The target is linear gramicidin dehydrogenase LgrE from Pseudomonadota.

Target sequence: MSDARARQRAADTARWCLIPRPVPKPRLRLICFAYAGGSADLFRDWVDLLDPDVELVAVRLPGRGMRLRDPLYDAWPALVEDCAFALAPYLAEPHALFGHSFGGRLAYEIAQQVRPAIEPGTCRRLFIGGCRSPDHPQARPYLHDLPEPAYRVAVRAMGGTPAEVFDDERLMTLVLPTLRADMRLAELWGNWHATPLEVPLHIYYGHADPTDGAASVAGWRGFTTSRCELVGIDGAHFFLDSHREPLLEHMVARMRSQSDETASLR

Starting nanobody, numbered sequentially along the chain: EVQLVESGGGLVQPGGSLTLSCAASGFTISVYLMAWYRQAPGKKRELVAGVLDEDFIVYMDSVKGRFTISRDNAKNSVYLQMNSLRAEDTAVYYCAALNLFYPREHYWGQGTLVTVSS

Predicted starting complex, target first:
Amino acid sequence: MSDARARQRAADTARWCLIPRPVPKPRLRLICFAYAGGSADLFRDWVDLLDPDVELVAVRLPGRGMRLRDPLYDAWPALVEDCAFALAPYLAEPHALFGHSFGGRLAYEIAQQVRPAIEPGTCRRLFIGGCRSPDHPQARPYLHDLPEPAYRVAVRAMGGTPAEVFDDERLMTLVLPTLRADMRLAELWGNWHATPLEVPLHIYYGHADPTDGAASVAGWRGFTTSRCELVGIDGAHFFLDSHREPLLEHMVARMRSQSDETASLR
Amino acid sequence: EVQLVESGGGLVQPGGSLTLSCAASGFTISVYLMAWYRQAPGKKRELVAGVLDEDFIVYMDSVKGRFTISRDNAKNSVYLQMNSLRAEDTAVYYCAALNLFYPREHYWGQGTLVTVSS
């Protein structure tokens, strides 16, 4: 790789990655992807629940936070390629991936994209919350296609946008384009890979989630040749916030016993 | 600990001026939409002004041309310059930090009273 290309990746890595608690020589990195319209900042609250030798890497997507003014993606190939390039230093070392909803789709696509380029076993496991399996039908009609007035109604009904923002049309001009772009990607996400992953999958769903509950995640068992575990959490779609402690307790237990339990099961 | 501390409120005559200041501690304001809200007795809290960066600054209609919001990320502070004050500007003014994309990270100050009367 040329020096110019290496400098470009280092700049991209710094812009794409939030590391709330740096660990100089981590045992494992947990690379995290937020839901549609969400922010890497949500993962700052996770670090105190992780082991001290696990480094959390929260992914910053365009259109929010310090990247608010960065161009939005309209297609999966460009998003996955750029994201994988920026994450390459971390993906080449022992890691686990976490993604929620839209972020679950992105985490899965990153794992598939980098699989041929990294040593087997470098990705230790994939955690996915509130995300239908790739083969589960996408709900119709698409929300991202709605005209602006109907789209605002749909965004309000989903929740997650603070009342102070939603009730002011001027503040909503910052939020709506990003949310629509993320929703478009999420709704157009397809079942594009013929080969299953070879890493353990840990799939979380909210018992009270009206959209991405138990039925929508059952198909994930077909997307790995390794262990696939479906785990219900007492909560709705945004259980990663409302039920952070039980979610992280389960994830941490899996990250502690990765190599020994995997070897034992095979 | 996260805090937003307002200062600069007080009593002023109609046509007068005040500068409100808001100092943040326990977090950095750089990625937040910093805002001033106000609440008069018996009224709902309303957005007075908000600033994200030089390309996004908003004001409520009744204060345009009279009030100026600014932020200084290096000092972790936000300001509201209030000129040509009117009796209807009387309210408790609150500093807020809004994370537009993570609703659990909205922070509010305790408020500072501005009274405009002869």

Every structure and binding effect described here is a computational prediction, not a measurement.

The first variant carries Y102→F and E105→L in CDR3. Predicted binding is essentially unchanged, and the starting design remains the incumbent. F102 still rests on target D41 and L42 and reaches D241, but lacks the hydroxyl for a hydrogen bond to D45. L105 replaces a like-charge approach to target D41 with packing. Binder R104 gains a salt bridge to target D45, while F101 loses its backbone hydrogen bond with target S39, so gains and losses may cancel.

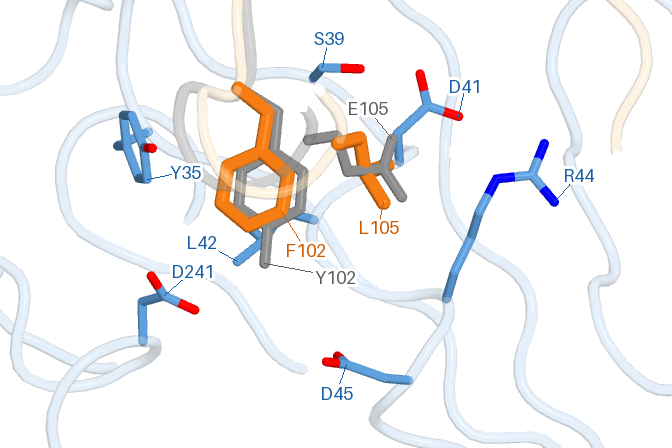
Y102→F and E105→L near target D41, L42, D45 and D241, with old side chains gray, new ones orange and target residues blue. The close-ups each come from a single predicted structure, whose polar contacts are dashed; the description keeps to bonds found in a majority of the models.

T28→D in CDR1 comes with H106→N in CDR3. Predicted affinity is higher, and this variant becomes the incumbent. Position 28 has no lasting target contact before or after, and position 106 goes from grazing target P162 and V165 to grazing E164. Binder R104 loses its packing against target D241. These contacts do not explain the gain.

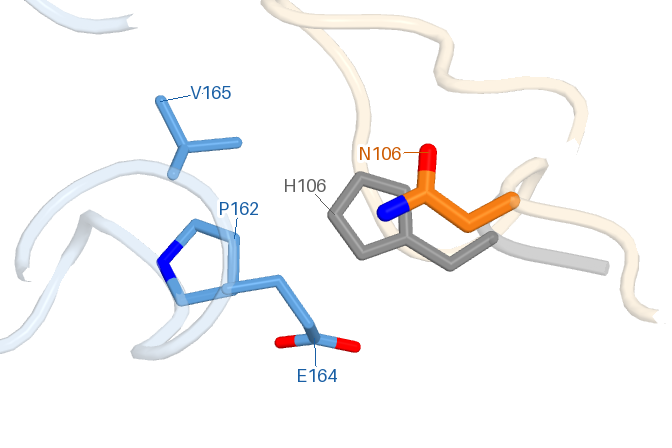
H106→N beside target P162, E164 and V165.

With D28→Q and I29→D in CDR1, predicted binding is improved, and both join N106 in the new incumbent. Neither old residue held the target steadily. Now Q28 lies against target R44, while D29 makes a backbone hydrogen bond to R44 and a salt bridge with target R60. Binder S30 also gains hydrogen bonds to target D41 and R44. Anchoring CDR1 on this charged patch plausibly outweighs the contacts lost by binder L52 and Y102.

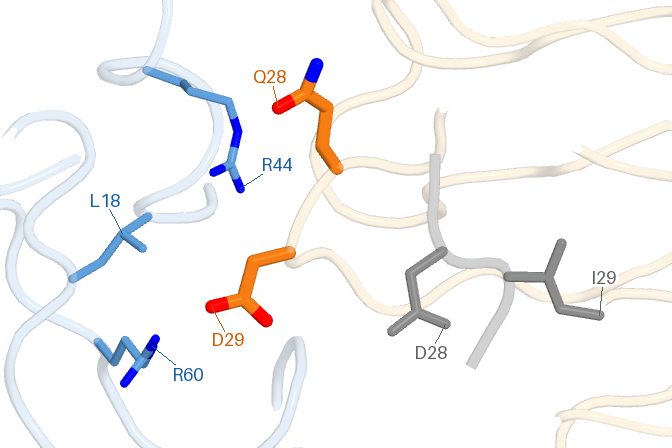
D28→Q and I29→D with target L18, R44 and R60, the old binder overlaid on the new pose.

D29→I restores the CDR1 isoleucine, alongside N106→T in CDR3. The variant is predicted to bind worse and is dropped. Position 29 lets go of target R44 and R60, and binder Q28 and S30 lose their contacts too. T106, like the asparagine, only brushes the target, making the loss of the acidic anchor the likelier cause.

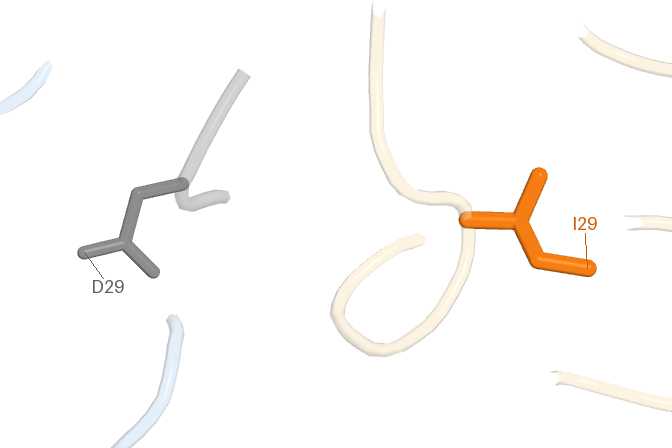
D29→I, with the old binder overlaid on the new pose and no target residue near enough to draw.

Two CDR3 mutations, L98→Y and Y102→F, give lower predicted affinity than the incumbent. L98 hardly reached target L171, whereas Y98 presses against target P162 and V165. F102 keeps the tyrosine's packing partners. However, binder P103, F101 and S30 lose contacts with target P162, L68 and R44, respectively, suggesting that the added ring fits at the expense of existing interactions.

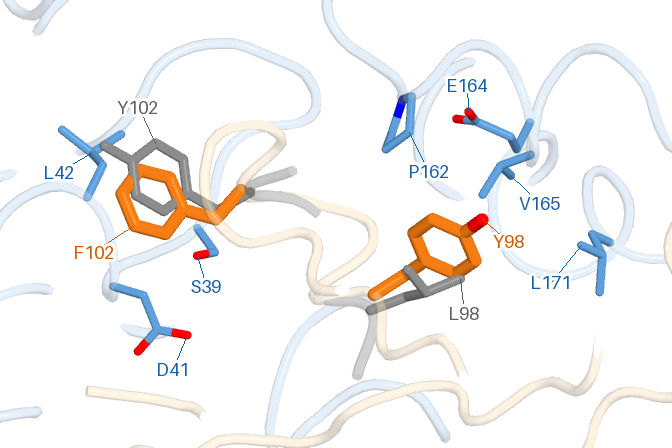
L98→Y and Y102→F with target D41, L42, P162 and V165.

N99→R and E105→M, both in CDR3, are predicted to destabilize the complex greatly. R99 trades a hydrogen bond to target D41 for packing and brings a positive charge close to target R44. M105 leaves the interface, relieving the glutamate's closeness to D41 but giving up the salt bridge it makes with R44 in the incumbent. Target R44 thus loses a countercharge and gains a like charge, a probable source of the penalty.

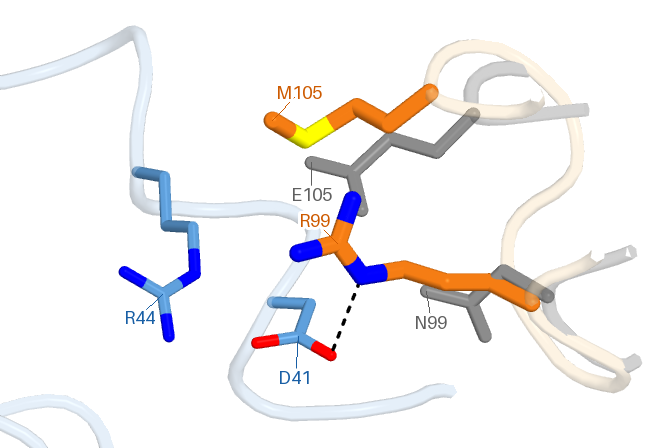
N99→R and E105→M near target D41 and R44.

The next variant combines D29→W in CDR1 with R104→S in CDR3. Predicted binding is sharply reduced. Tryptophan finds no stable contact in place of the aspartate's bonds to target R44 and R60, and binder Q28 and S30 disengage again. The short S104 loses the arginine's packing against target D241. Either loop could contribute to the drop.

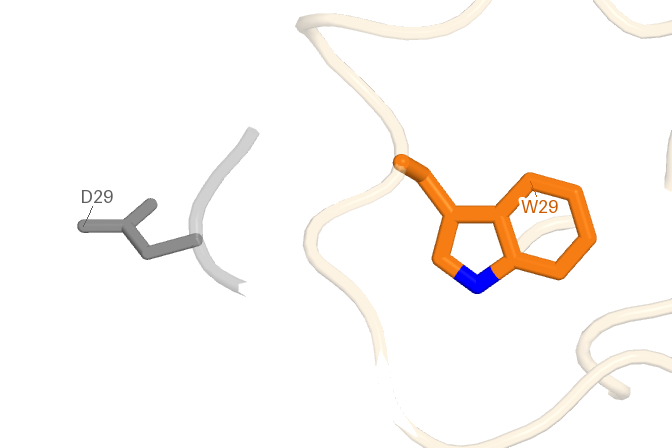
D29→W, with the old binder laid over the new pose and no target residue within drawing range.

D29→E in CDR1 and F56→L in CDR2 leave predicted affinity about the same, so the incumbent stays. E29 keeps the backbone hydrogen bond to target R44, though not the salt bridge to R60, and L56 covers target L174 as the phenylalanine did. This suggests that either acid can hold CDR1 in place and that position 56 need not be aromatic.

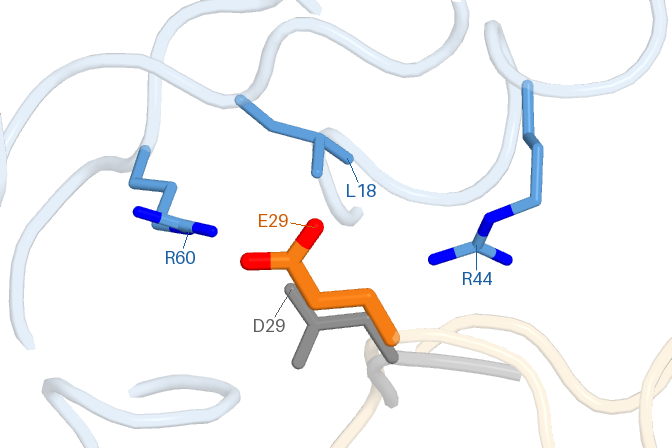
D29→E with target L18, R44 and R60.

Pairing S30→G in CDR1 with N99→D in CDR3 makes predicted affinity much lower. Glycine loses the serine's hydrogen bonds to target D41 and R44, and D99 confronts D41 with a negative charge where asparagine offered a hydrogen bond. Binder D29 and E105 also lose their bonds to target R44. The polar network appears to unravel, though the two mutations' shares cannot be separated.

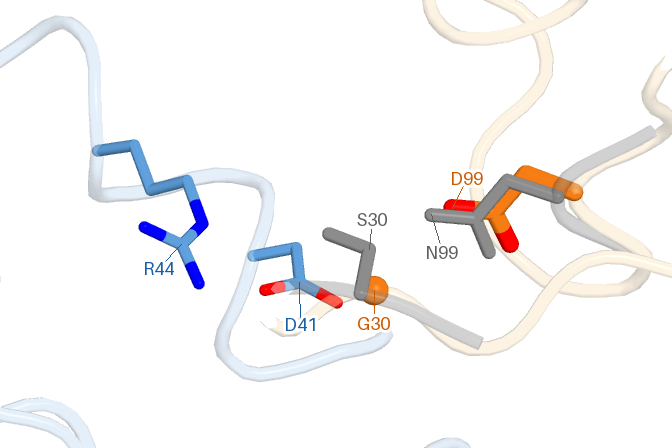
S30→G and N99→D beside target D41 and R44.

A variant with Q28→D and D29→F in CDR1 is predicted to bind worse than the incumbent. Neither new residue engages the target, so their links to target R44 and R60 disappear, along with the hydrogen bonds of binder S30. Phenylalanine repeats the pattern of isoleucine and tryptophan, consistent with this basic patch favoring an acid at 29.

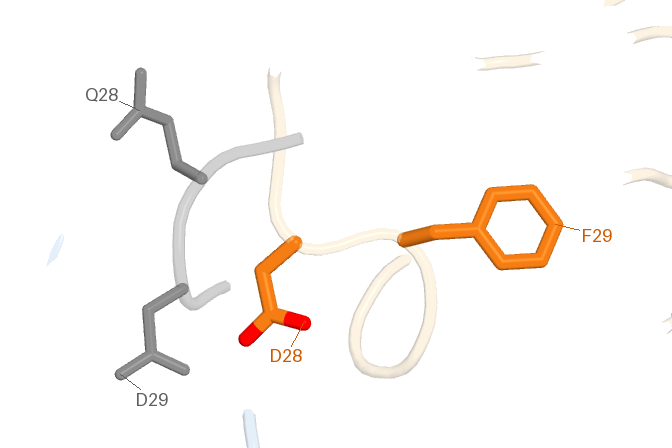
Q28→D and D29→F, with the old binder superimposed on the new pose and no target residue close enough to show.

For S30→Y in CDR1 with V58→E in CDR2, predicted binding is reduced. Y30 lies against target D41 and R44 but hydrogen-bonds only to R44. E58 contacts target R170 as valine did, without forming a salt bridge. Binder D29 gains a salt bridge to target R44, but this may not repay the missing D41 bond and the packing lost by binder Q28 and L100.

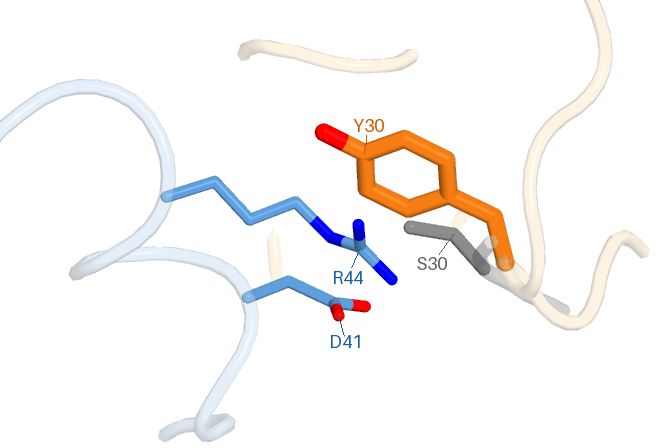
S30→Y next to target D41 and R44.

V58→Q and Y59→E change adjacent CDR2 residues, and predicted affinity is lower. Valine's packing against target R170 and the backbone hydrogen bond from position 59 both fade to glancing contact. Close fit seems to matter more at this arginine than a nearby opposite charge.

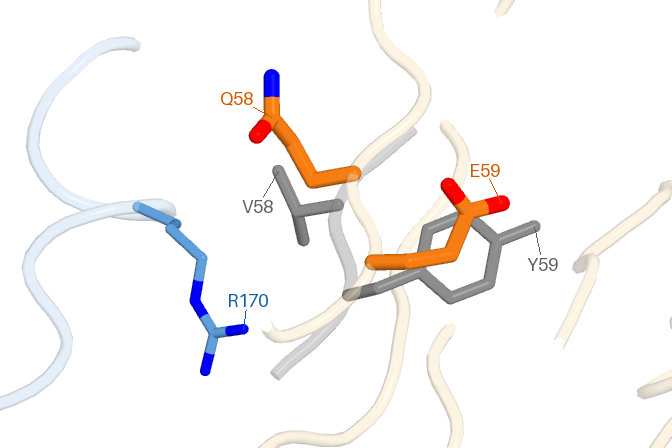
V58→Q and Y59→E with target R170.

In CDR3, L100→V and E105→F are together predicted to destabilize the complex. The shorter V100 keeps target L174 and V175 but no longer reaches V165. F105 spreads across target D41, R44 and D45, sacrificing the salt bridge to R44. Thinner hydrophobic packing, the lost charge pair or both could be responsible.

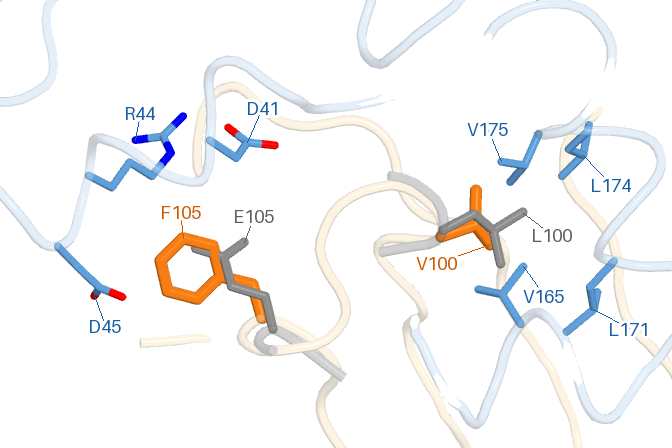
L100→V and E105→F with target D41, R44, D45, V165, L174 and V175.

Y59→F in CDR2 accompanies L100→F in CDR3, and the variant is predicted to bind far worse. F59 preserves the backbone hydrogen bond to target R170. F100 retains target V165, L174 and V175 and adds L171. The contacts do not account for so large a loss, although the rigid ring may crowd a site that fits leucine.

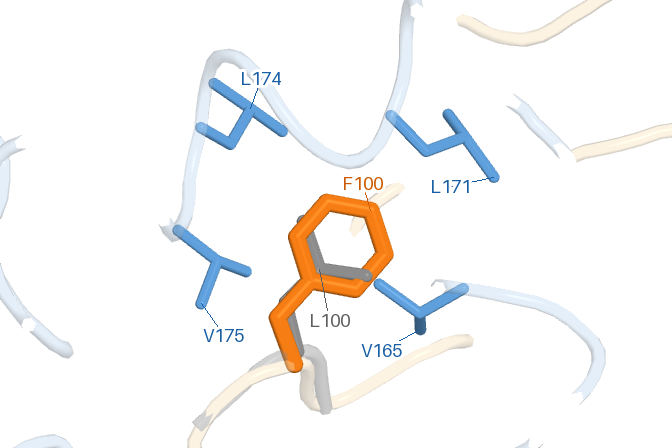
L100→F among target V165, L171, L174 and V175.

S30→Y returns in CDR1, now with R104→N in CDR3. Predicted affinity is lower. Here Y30 touches target D41 and R44 with neither of the serine's hydrogen bonds, and binder D29 loses its bonds to target R44 and R60. N104 gives up target D241 and only skims D45 and R244. Both Y30 variants suggest that bulk fits poorly here, though neither isolates it.

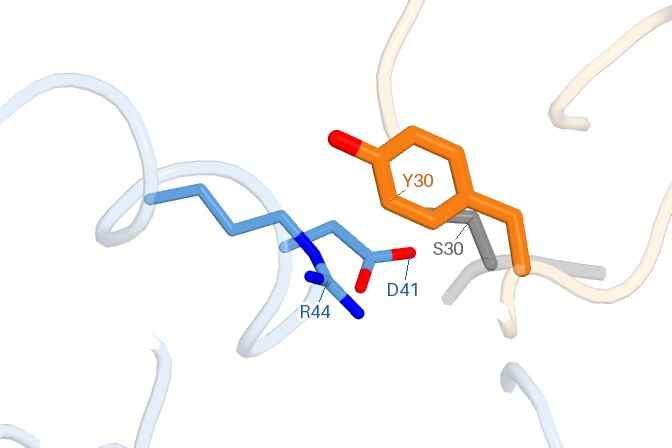
S30→Y with target D41 and R44.

With D53→W in CDR2 and P103→D in CDR3, predicted binding is greatly reduced. W53 exchanges a salt bridge to target R69 for packing against L68 and R69, while binder D55 takes over the charge pairing. D103 still meets target P162, but binder L100 loses target V175. Replacing a loop-stiffening proline with a charge beside a nonpolar residue may be costly, as may the bulky tryptophan.

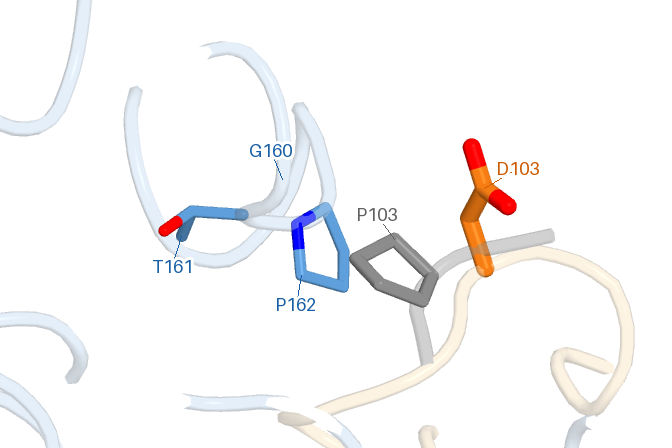
P103→D near target G160, T161 and P162.

S30→K in CDR1 and F101→Y in CDR3 are predicted to destabilize the complex strongly. K30 loses the serine's hydrogen bonds and puts a positive charge beside target R44. Y101 stays against target R64 and V175, but loses L68, T178 and the backbone hydrogen bond with S39. Charge repulsion and a poorly accommodated hydroxyl are both plausible causes, and the incumbent stands.

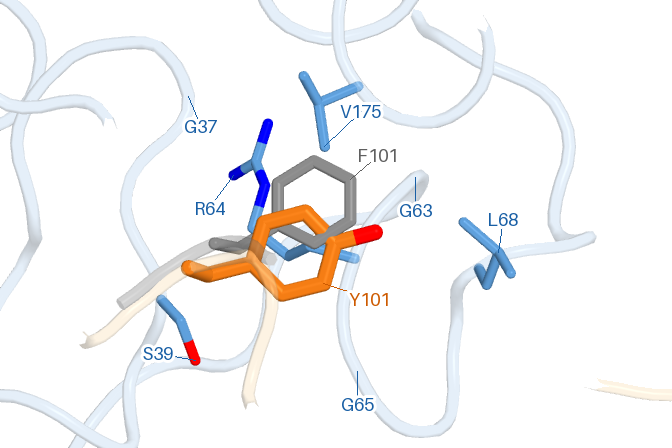
F101→Y with target S39, R64, L68 and V175.

The best design overall is the third variant, which differs from the start by T28→Q, I29→D and H106→N. It is predicted to bind far better than the starting nanobody, and its interface is modelled with confidence.

Final sequence: EVQLVESGGGLVQPGGSLTLSCAASGFQDSVYLMAWYRQAPGKKRELVAGVLDEDFIVYMDSVKGRFTISRDNAKNSVYLQMNSLRAEDTAVYYCAALNLFYPRENYWGQGTLVTVSS

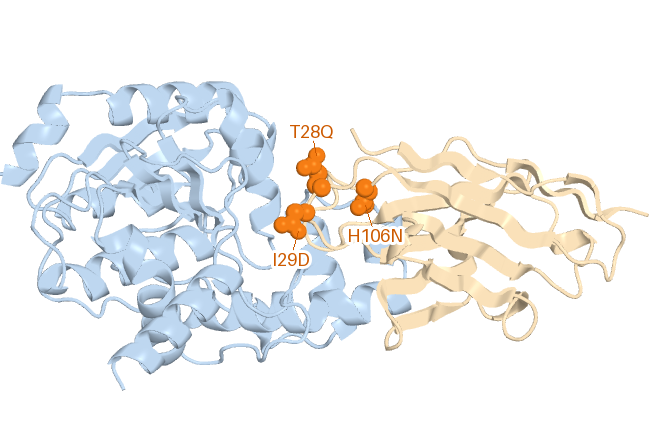
The final complex, with the target pale blue, the binder pale orange and side chains that differ from the start as orange spheres.

The predictions favor a binder that meets target D41, R44 and R60 with a compact polar network: an acid at 29, a small hydrogen-bonding serine at 30 and a neutral asparagine at 99, supported by Q28 and E105 against target R44. They also favor closely fitted nonpolar residues in CDR3, with L100 on target V165, L174 and V175, F101 among target R64, L68, V175 and T178 with its backbone bonded to S39, and P103 on target P162. In CDR2, D53 pairs with target R69, and V58 and Y59 hold target R170, while position 56 appears to accept leucine or phenylalanine.

Because the mutations come in pairs, these single-position preferences remain inferences. The predictions argue against hydrophobic residues at 29, glycine or large side chains at 30, either charge at 99, and acids at 58, 59 or 103. They also discourage resizing L100 or adding bulk at 53, 98 or 101, even where the larger residue makes new contacts.